Reading the interface of a minibinder and a GCN5 family acetyltransferase

The starting design is a helical minibinder of 65 residues, modelled against a GCN5 family acetyltransferase from Bacillales.

Target sequence: MQIEDVFGDFPTLETERVILRKLTMDDAEDMYEYASDSEVAKYTTWEAHNSIEDSVGFLNFLIQKYNNKQLAPWGIMLKSNQKVIGTCGYMNWIPQINRAELAYALSREFWGKGIMTEAANEILEFGFDKMKLNRIEAFCLSENAGSKALMRKIGMKHEGTLLEYIYLKGAYRDVDIRALLRRDYVKL

Starting design: DPYEIVEELLKKFENGELTFEEAREEIIKIINEKPVDFSDIYKYFKKKGNKLKYVLFYLFQYLFV

This is the structural model for those sequences.
Amino acid sequence: MQIEDVFGDFPTLETERVILRKLTMDDAEDMYEYASDSEVAKYTTWEAHNSIEDSVGFLNFLIQKYNNKQLAPWGIMLKSNQKVIGTCGYMNWIPQINRAELAYALSREFWGKGIMTEAANEILEFGFDKMKLNRIEAFCLSENAGSKALMRKIGMKHEGTLLEYIYLKGAYRDVDIRALLRRDYVKL
Amino acid sequence: DPYEIVEELLKKFENGELTFEEAREEIIKIINEKPVDFSDIYKYFKKKGNKLKYVLFYLFQYLFV
């Protein structure tokens, strides 16, 4: 299975409260709203966006990935107001070993409401059922209690801590590794 | 020069000479060696108008969620 076989016609997914779809340039203001929040960027590798140009530039890059049938994240669009409030998707998909890395970001306004759990569960199902993954993994800074709580809620199991794994935002940072295996995955 | 090395690694990734994991691993090695902060690499590319900053984001934007 090749990446193009799955993402050549980018799949739109739907849950109770959100549509998971390709991002478009119309999403630039919505992206800037959550990506400019320093709390959203606090434990990430990227710096909070400081002008809409940062969001437009990143959206142009993602749109090229969609057009080239390459791996790219879903935008999370809230059904009630049709705003994009975050992203979720796979990166580092290695089809030969049925492994991919899950990643996400969400507007702080929507933390603690079960929305990312809902979106991530749909994307996990897609990963196991459509992408035929055996292992889905994720990394976070050991200090990121919110991300660790989310990963636990979606069934990701802690596998270890890489001590002083990367120099990031002024210090060597510890990184937690979590994963969910196909054999442990329970559909709704 | 760590910035030039990272630029070369990003080019190799974009043209298929490095896998995603190889590129990420080699860049982390450069970052940790001196060290060089990830944000300083991004600012360096941004100041030069170098679009490889978005390839850097793609490799690392969601690594630590």

Binder helix 2 forms salt bridges with target Arg99 and Glu101 and, with the following loop, runs along target residues 165 to 172. Helix 3 meets the target loop around Thr45. Helix 4 lies against target Trp46, Phe58 and Phe61, and the binder's tail reaches target Phe139. All structures and outcomes here come from prediction rather than measurement. Each design applies its edits to the running best, initially the starting binder.

We begin with Ile28His + Asn32Met + Val36Trp. In helix 2, Ile28 rests on target Tyr165 and Asn32 hydrogen-bonds to the backbone of Tyr165 and Tyr167, while the binder's loop residue Val36 grazes that last tyrosine. The prediction flags a possible affinity loss, so the edits are dropped. His28 gains a backbone bond to target Tyr165, but Met32 only packs, suggesting that the asparagine's amide is missed.

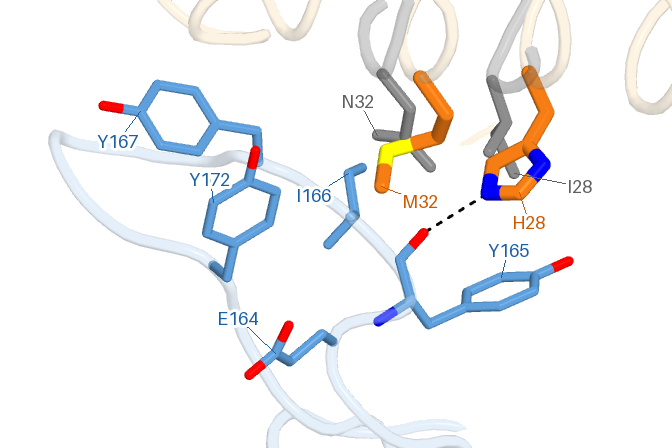
Asn32Met and Ile28His near target Tyr165, Tyr167 and Tyr172, with old side chains gray, new ones orange and target residues blue. Throughout, dashed lines are the polar contacts of just the one model drawn; the text goes by what most predictions agree on, which may be fewer bonds.

Ile28Val + Asp37Lys shortens the side chain on target Tyr165 and reverses the charge of a loop residue bonded to the backbone of target Lys169 and Gly170. The variant is predicted to be neither stronger nor weaker, and is not kept. Val28 moves to target Ile166 and Lys37 loses the bonds, so they appear dispensable here.

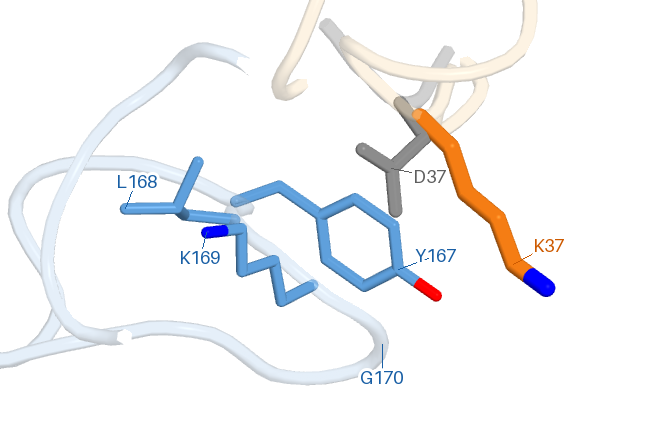
Asp37Lys beside target Tyr167, Lys169 and Gly170.

Asp37Val + Leu59Gly changes the same loop aspartate and a helix 4 leucine that only brushes target Met91. Predicted affinity goes down sharply, and the running best stands. Val37 loses the backbone bonds, but so did lysine. The likelier cause is glycine, which can destabilize the interior of a helix.

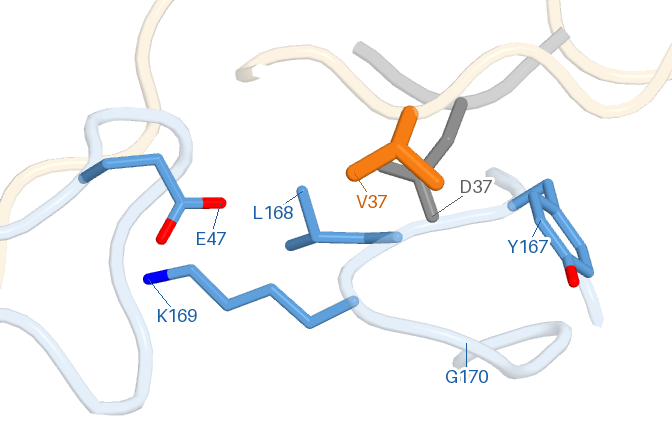
Asp37Val with target Glu47, Tyr167, Lys169 and Gly170.

Next is Ile31Met + Ser39His + Val65His. Ile31 in helix 2 touches target Tyr167, Ser39 in helix 3 touches target Glu47, and terminal Val65 sits against target Ala103 and Tyr104. The result is modelled as about as tight as the running best and is set aside. His65 relocates to target Trp111, giving up the tail's hydrogen bonds, while a new bond from His39 to target Glu47 may compensate.

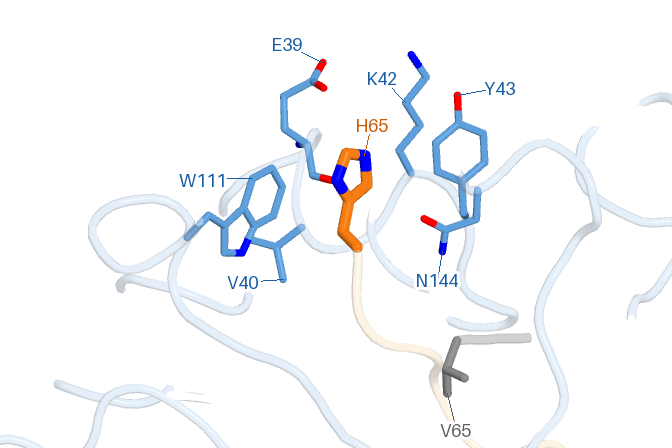
Val65His near target Tyr43, Trp111 and Asn144, with the old binder laid onto the new pose.

Ile28Leu + Tyr58His alters the contact with target Tyr165 and a helix 4 ring lying on target Phe61 and Lys65. It has essentially no effect on predicted binding and is not adopted. Leu28 adds target Ile166, and His58 turns to bond with the backbone of target Met91, apparently an even trade.

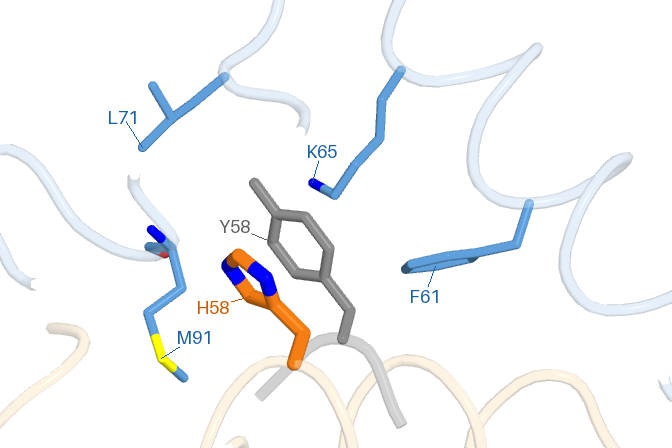
Tyr58His among target Phe61, Lys65, Leu71 and Met91.

In Arg24Asn + Phe60Tyr, the old helix 2 arginine pairs with target Glu101, and the helix 4 phenylalanine rests on target Thr45. The prediction flags a large affinity loss, and the pair is dropped. The binder cannot be placed reliably, so losing the salt bridge is only a possible explanation.

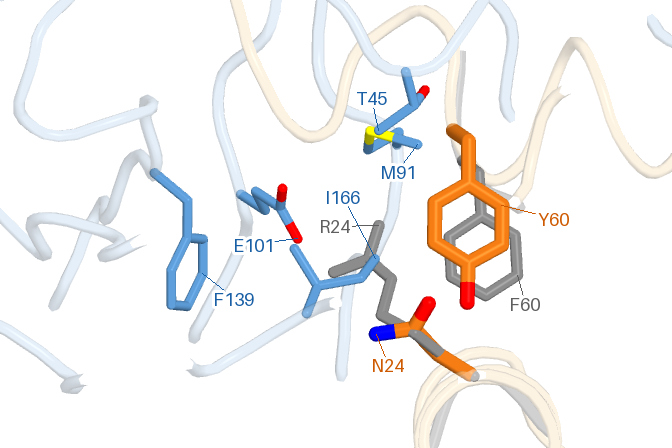
Phe60Tyr and Arg24Asn with target Thr45, Glu101 and Phe139.

Arg24Asp + Tyr42Met again replaces the partner of target Glu101, along with a helix 3 tyrosine that skims target Asp54. This variant is computed to be much the weaker binder and is discarded. Asp24 makes no salt bridge, and Met42 makes little contact. Putting an acid where a positive charge met the target's glutamate probably explains the loss.

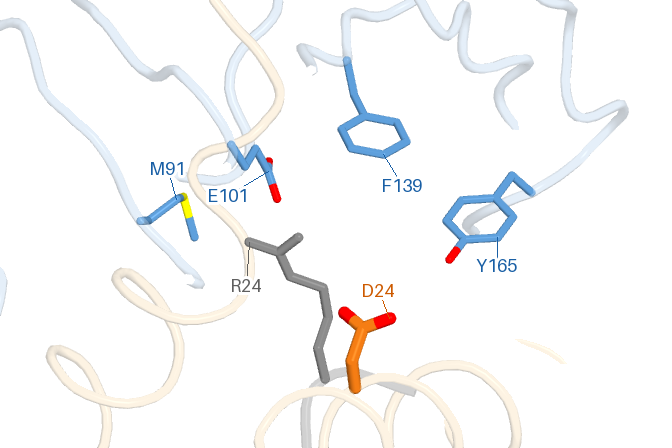
Arg24Asp near target Glu101, Phe139 and Tyr165.

Glu21Asp + Asn32Glu edits two helix 2 residues, one paired with target Arg99 and the other bonded to the target backbone at Tyr165 and Tyr167. Predicted affinity falls steeply, so neither is kept. Asp21 retains its salt bridge and adds a bond to target Asn92, whereas Glu32 finds no lasting contact. This points to position 32, where a carboxylate cannot donate hydrogen bonds as the amide did.

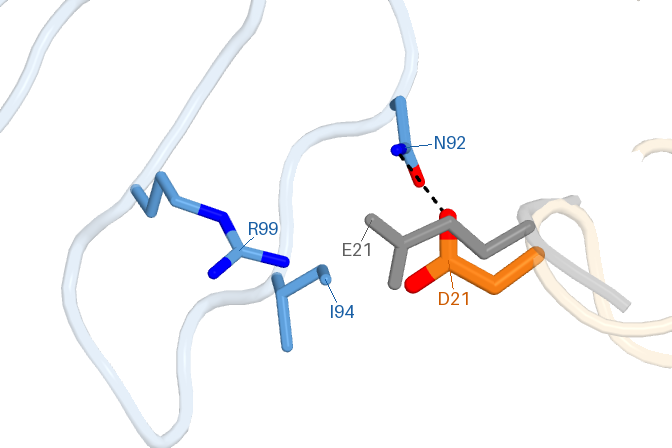
Glu21Asp beside target Asn92, Ile94 and Arg99.

Now consider Phe57Glu + Gln61Val, at two helix 4 positions that both touch target Trp46 and Phe58. The design is expected to bind about as tightly as the running best, which stays. Glu57 keeps only target Phe58, while Val61 touches both rings, so the binder seems not to need an aromatic residue at 57.

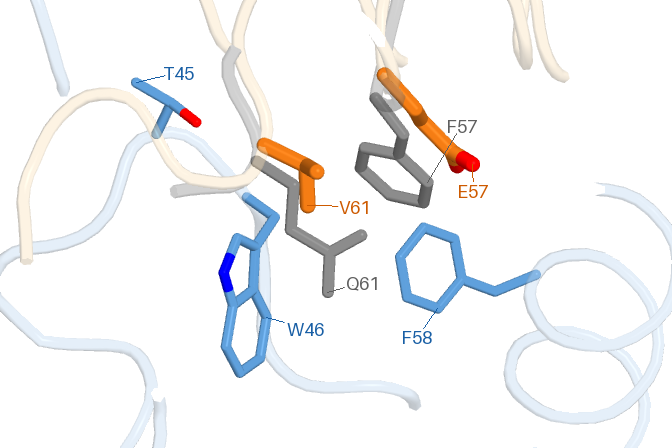
Gln61Val and Phe57Glu against target Thr45, Trp46 and Phe58.

Ile31Asp + Leu63Arg + Val65Ile changes hydrophobic residues resting on target Tyr167, Phe139 and the Ala103 region, respectively. It greatly weakens predicted binding and is dropped. No dependable pose emerges, though placing charges at two nonpolar contacts is a plausible cause.

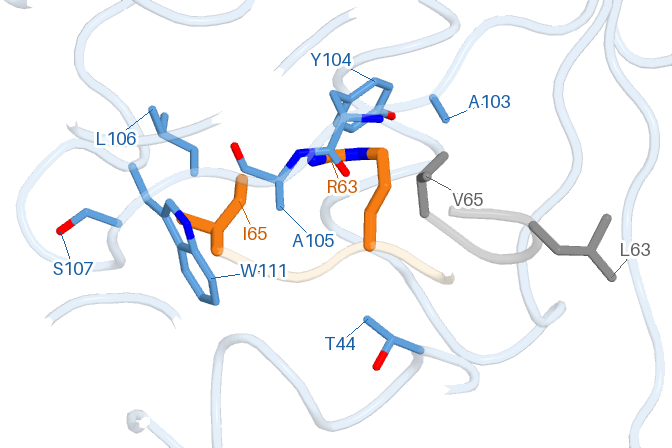
Val65Ile and Leu63Arg near target Ala103, Tyr104 and Trp111, with the variant laid onto the earlier design's pose.

Pro35Arg + Phe57Gln replaces a loop proline on target Tyr167 and Tyr172, and the ring on target Trp46 and Phe58. The prediction flags a possible affinity gain, and this becomes the running best. Arg35 keeps target Tyr167, Gln57 keeps target Phe58, and binder Tyr62 and Val65 gain target Met91 and Met151, respectively. The edited residues' own contacts do not explain the gain.

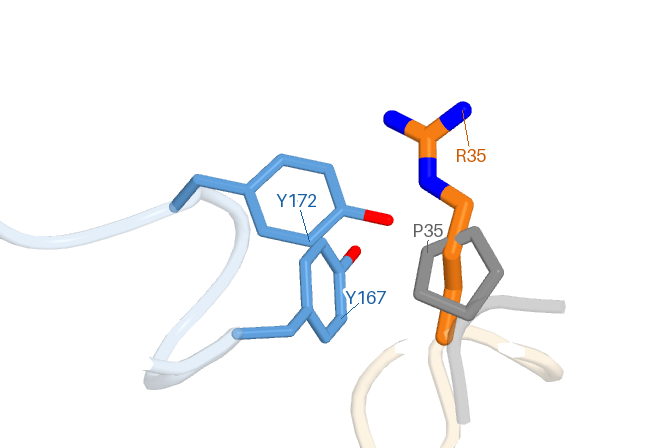
Pro35Arg beside target Tyr167 and Tyr172.

Val36Ile + Tyr58Arg is built on that design. Val36 hardly reaches target Tyr167, while Tyr58 lies on target Phe61 and Lys65 and bonds to the Leu71 backbone. The variant is predicted to be the weaker binder and is not kept. Arg58 retains only target Phe61 and the pose shifts, suggesting that this site prefers a ring to a flexible cation near target Lys65.

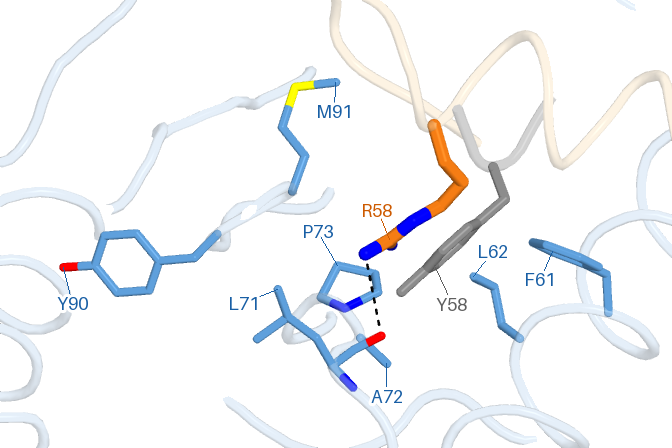
Tyr58Arg among target Phe61, Leu71, Pro73 and Met91.

Next comes Asp37Glu + Gln61His. In the running best, Asp37 bonds to the target Lys169 backbone but sits near the like charge of target Glu47, and Gln61 touches target Trp46 and Phe58. Predicted affinity goes up, and both edits are carried forward. The longer Glu37 bonds to the backbone of target Lys169 and Gly170, clear of Glu47, and His61 adds a hydrogen bond to target Trp46. Either could account for the gain.

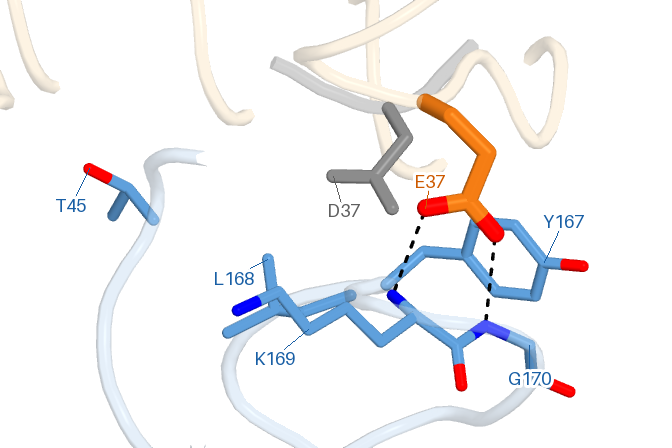
Asp37Glu with target Tyr167, Lys169 and Gly170.

Ile28Phe + His61Ser enlarges the residue on target Tyr165 and Ile166 and shrinks the one on target Trp46 and Phe58. The result is modelled as a far looser binder and is discarded. Phe28 keeps the same partners, while Ser61 loses its packing on both rings. Serine may be too small, although crowding by phenylalanine cannot be excluded.

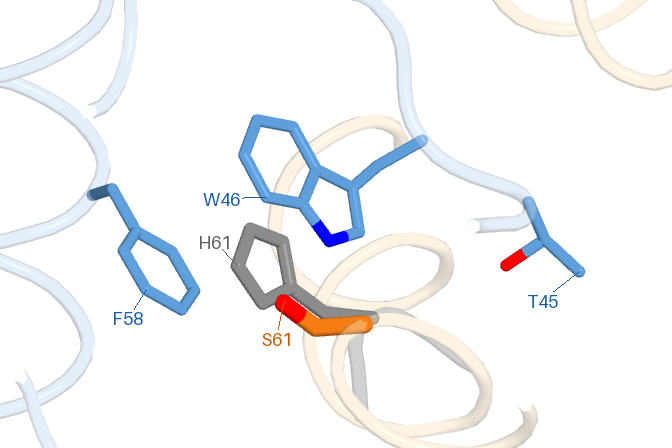
His61Ser beside target Thr45, Trp46 and Phe58.

Arg24Asn + Arg35Val replaces the arginines that meet target Glu101 and Tyr167. It strongly weakens computed binding, and the running best stays. Val35 still touches target Tyr167, but Asn24 has no stable partner, again implicating the salt bridge.

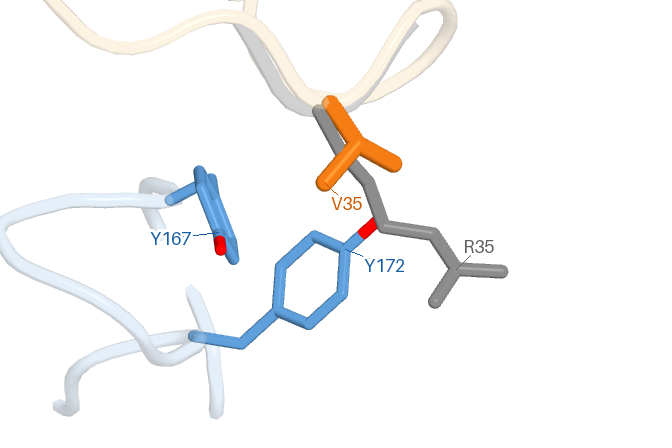
Arg35Val beside target Tyr167 and Tyr172.

Tyr58Trp + Tyr62Gly + Phe64Ala changes three rings in helix 4 and the tail. Tyr58 lies on target Phe61 and Lys65, Tyr62 bonds to target Thr87 and packs around Ala103, and Phe64 contacts a target patch including Phe139, Leu141 and Ile166. The combination improves predicted binding and becomes the running best. Trp58 additionally reaches target Leu62, Leu71, Ala72, Pro73 and Met91, while Gly62 and Ala64 give up most of their contacts. The broad indole may outweigh those losses, and glycine may cost little near the helix end, but no edit is tested alone.

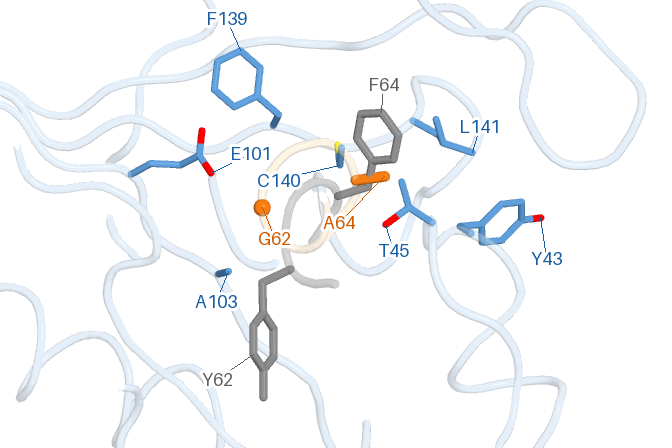
Phe64Ala and Tyr62Gly among target Thr45, Ala103, Phe139 and Leu141.

Asn32Gly + Phe38Asn replaces the amide bonded to target Tyr165 and Tyr167, and a helix 3 ring on target Thr45, Ile166 and Leu168. The prediction flags a possible affinity loss, and the edits are dropped. Gly32 keeps only a backbone bond to target Tyr172, and Asn38 trades its packing for a bond to the target Thr45 backbone. Both probably loosen the hold on the target strand.

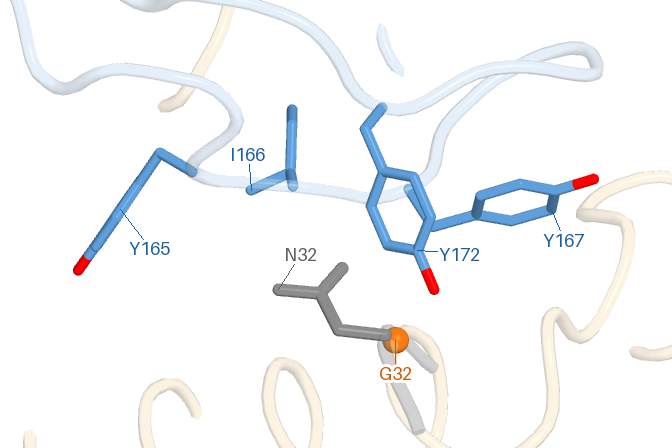
Asn32Gly beside target Tyr165, Ile166, Tyr167 and Tyr172.

His61Glu + Ala64Thr edits a histidine that now rests on target Met91 and Ala103, and an alanine on target Thr44 and Leu141. The variant is predicted to be neither stronger nor weaker and is not adopted. Glu61 makes only glancing contacts, perhaps offset by a new bond from Thr64 to the target Thr45 backbone.

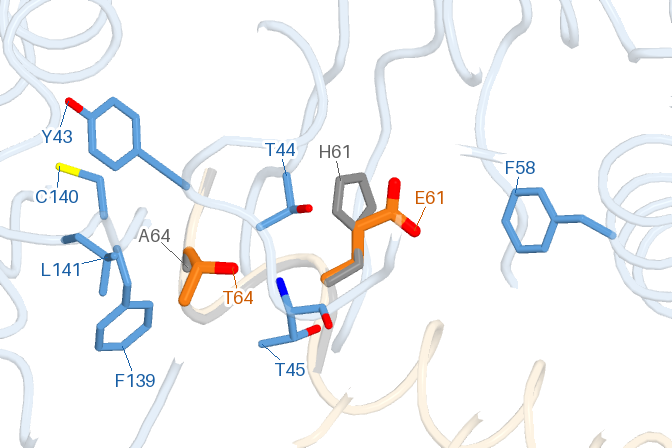
Ala64Thr and His61Glu with target Thr45, Phe58 and Leu141.

The overall best design carries Pro35Arg + Asp37Glu + Phe57Gln + Tyr58Trp + Gln61His + Tyr62Gly + Phe64Ala. It is predicted to bind far better than the start, with a confidently modelled interface.

Final design: DPYEIVEELLKKFENGELTFEEAREEIIKIINEKRVEFSDIYKYFKKKGNKLKYVLQWLFHGLAV

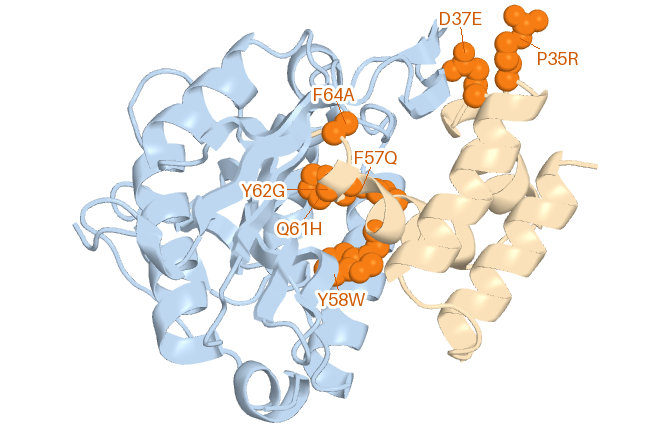
The final complex, with the target pale blue, the binder pale orange and side chains that differ from the start as orange spheres.

Because the edits came in groups, what this target wants at each position remains an inference. On binder helix 2, the predictions favor arginine at 24 facing target Glu101, asparagine at 32 bonding to the target backbone, and aliphatic side chains at 28 and 31. Farther along, they favor glutamate at 37 reaching the backbone of target Lys169 and Gly170, though lysine is tolerated, and phenylalanine at 38 against target Ile166 and Leu168. On helix 4, they favor a broad aromatic at 58, with tryptophan spanning target Phe61 to Met91. Binder position 57 can be polar, 61 accepts several side chains including histidine, and 62 and 64 can be small, at least alongside Trp58. The predictions argue against replacing binder Arg24 or Asn32 and, less certainly, against charges at 31 and 63, arginine at 58, glycine at 59, and serine at 61 combined with phenylalanine at 28.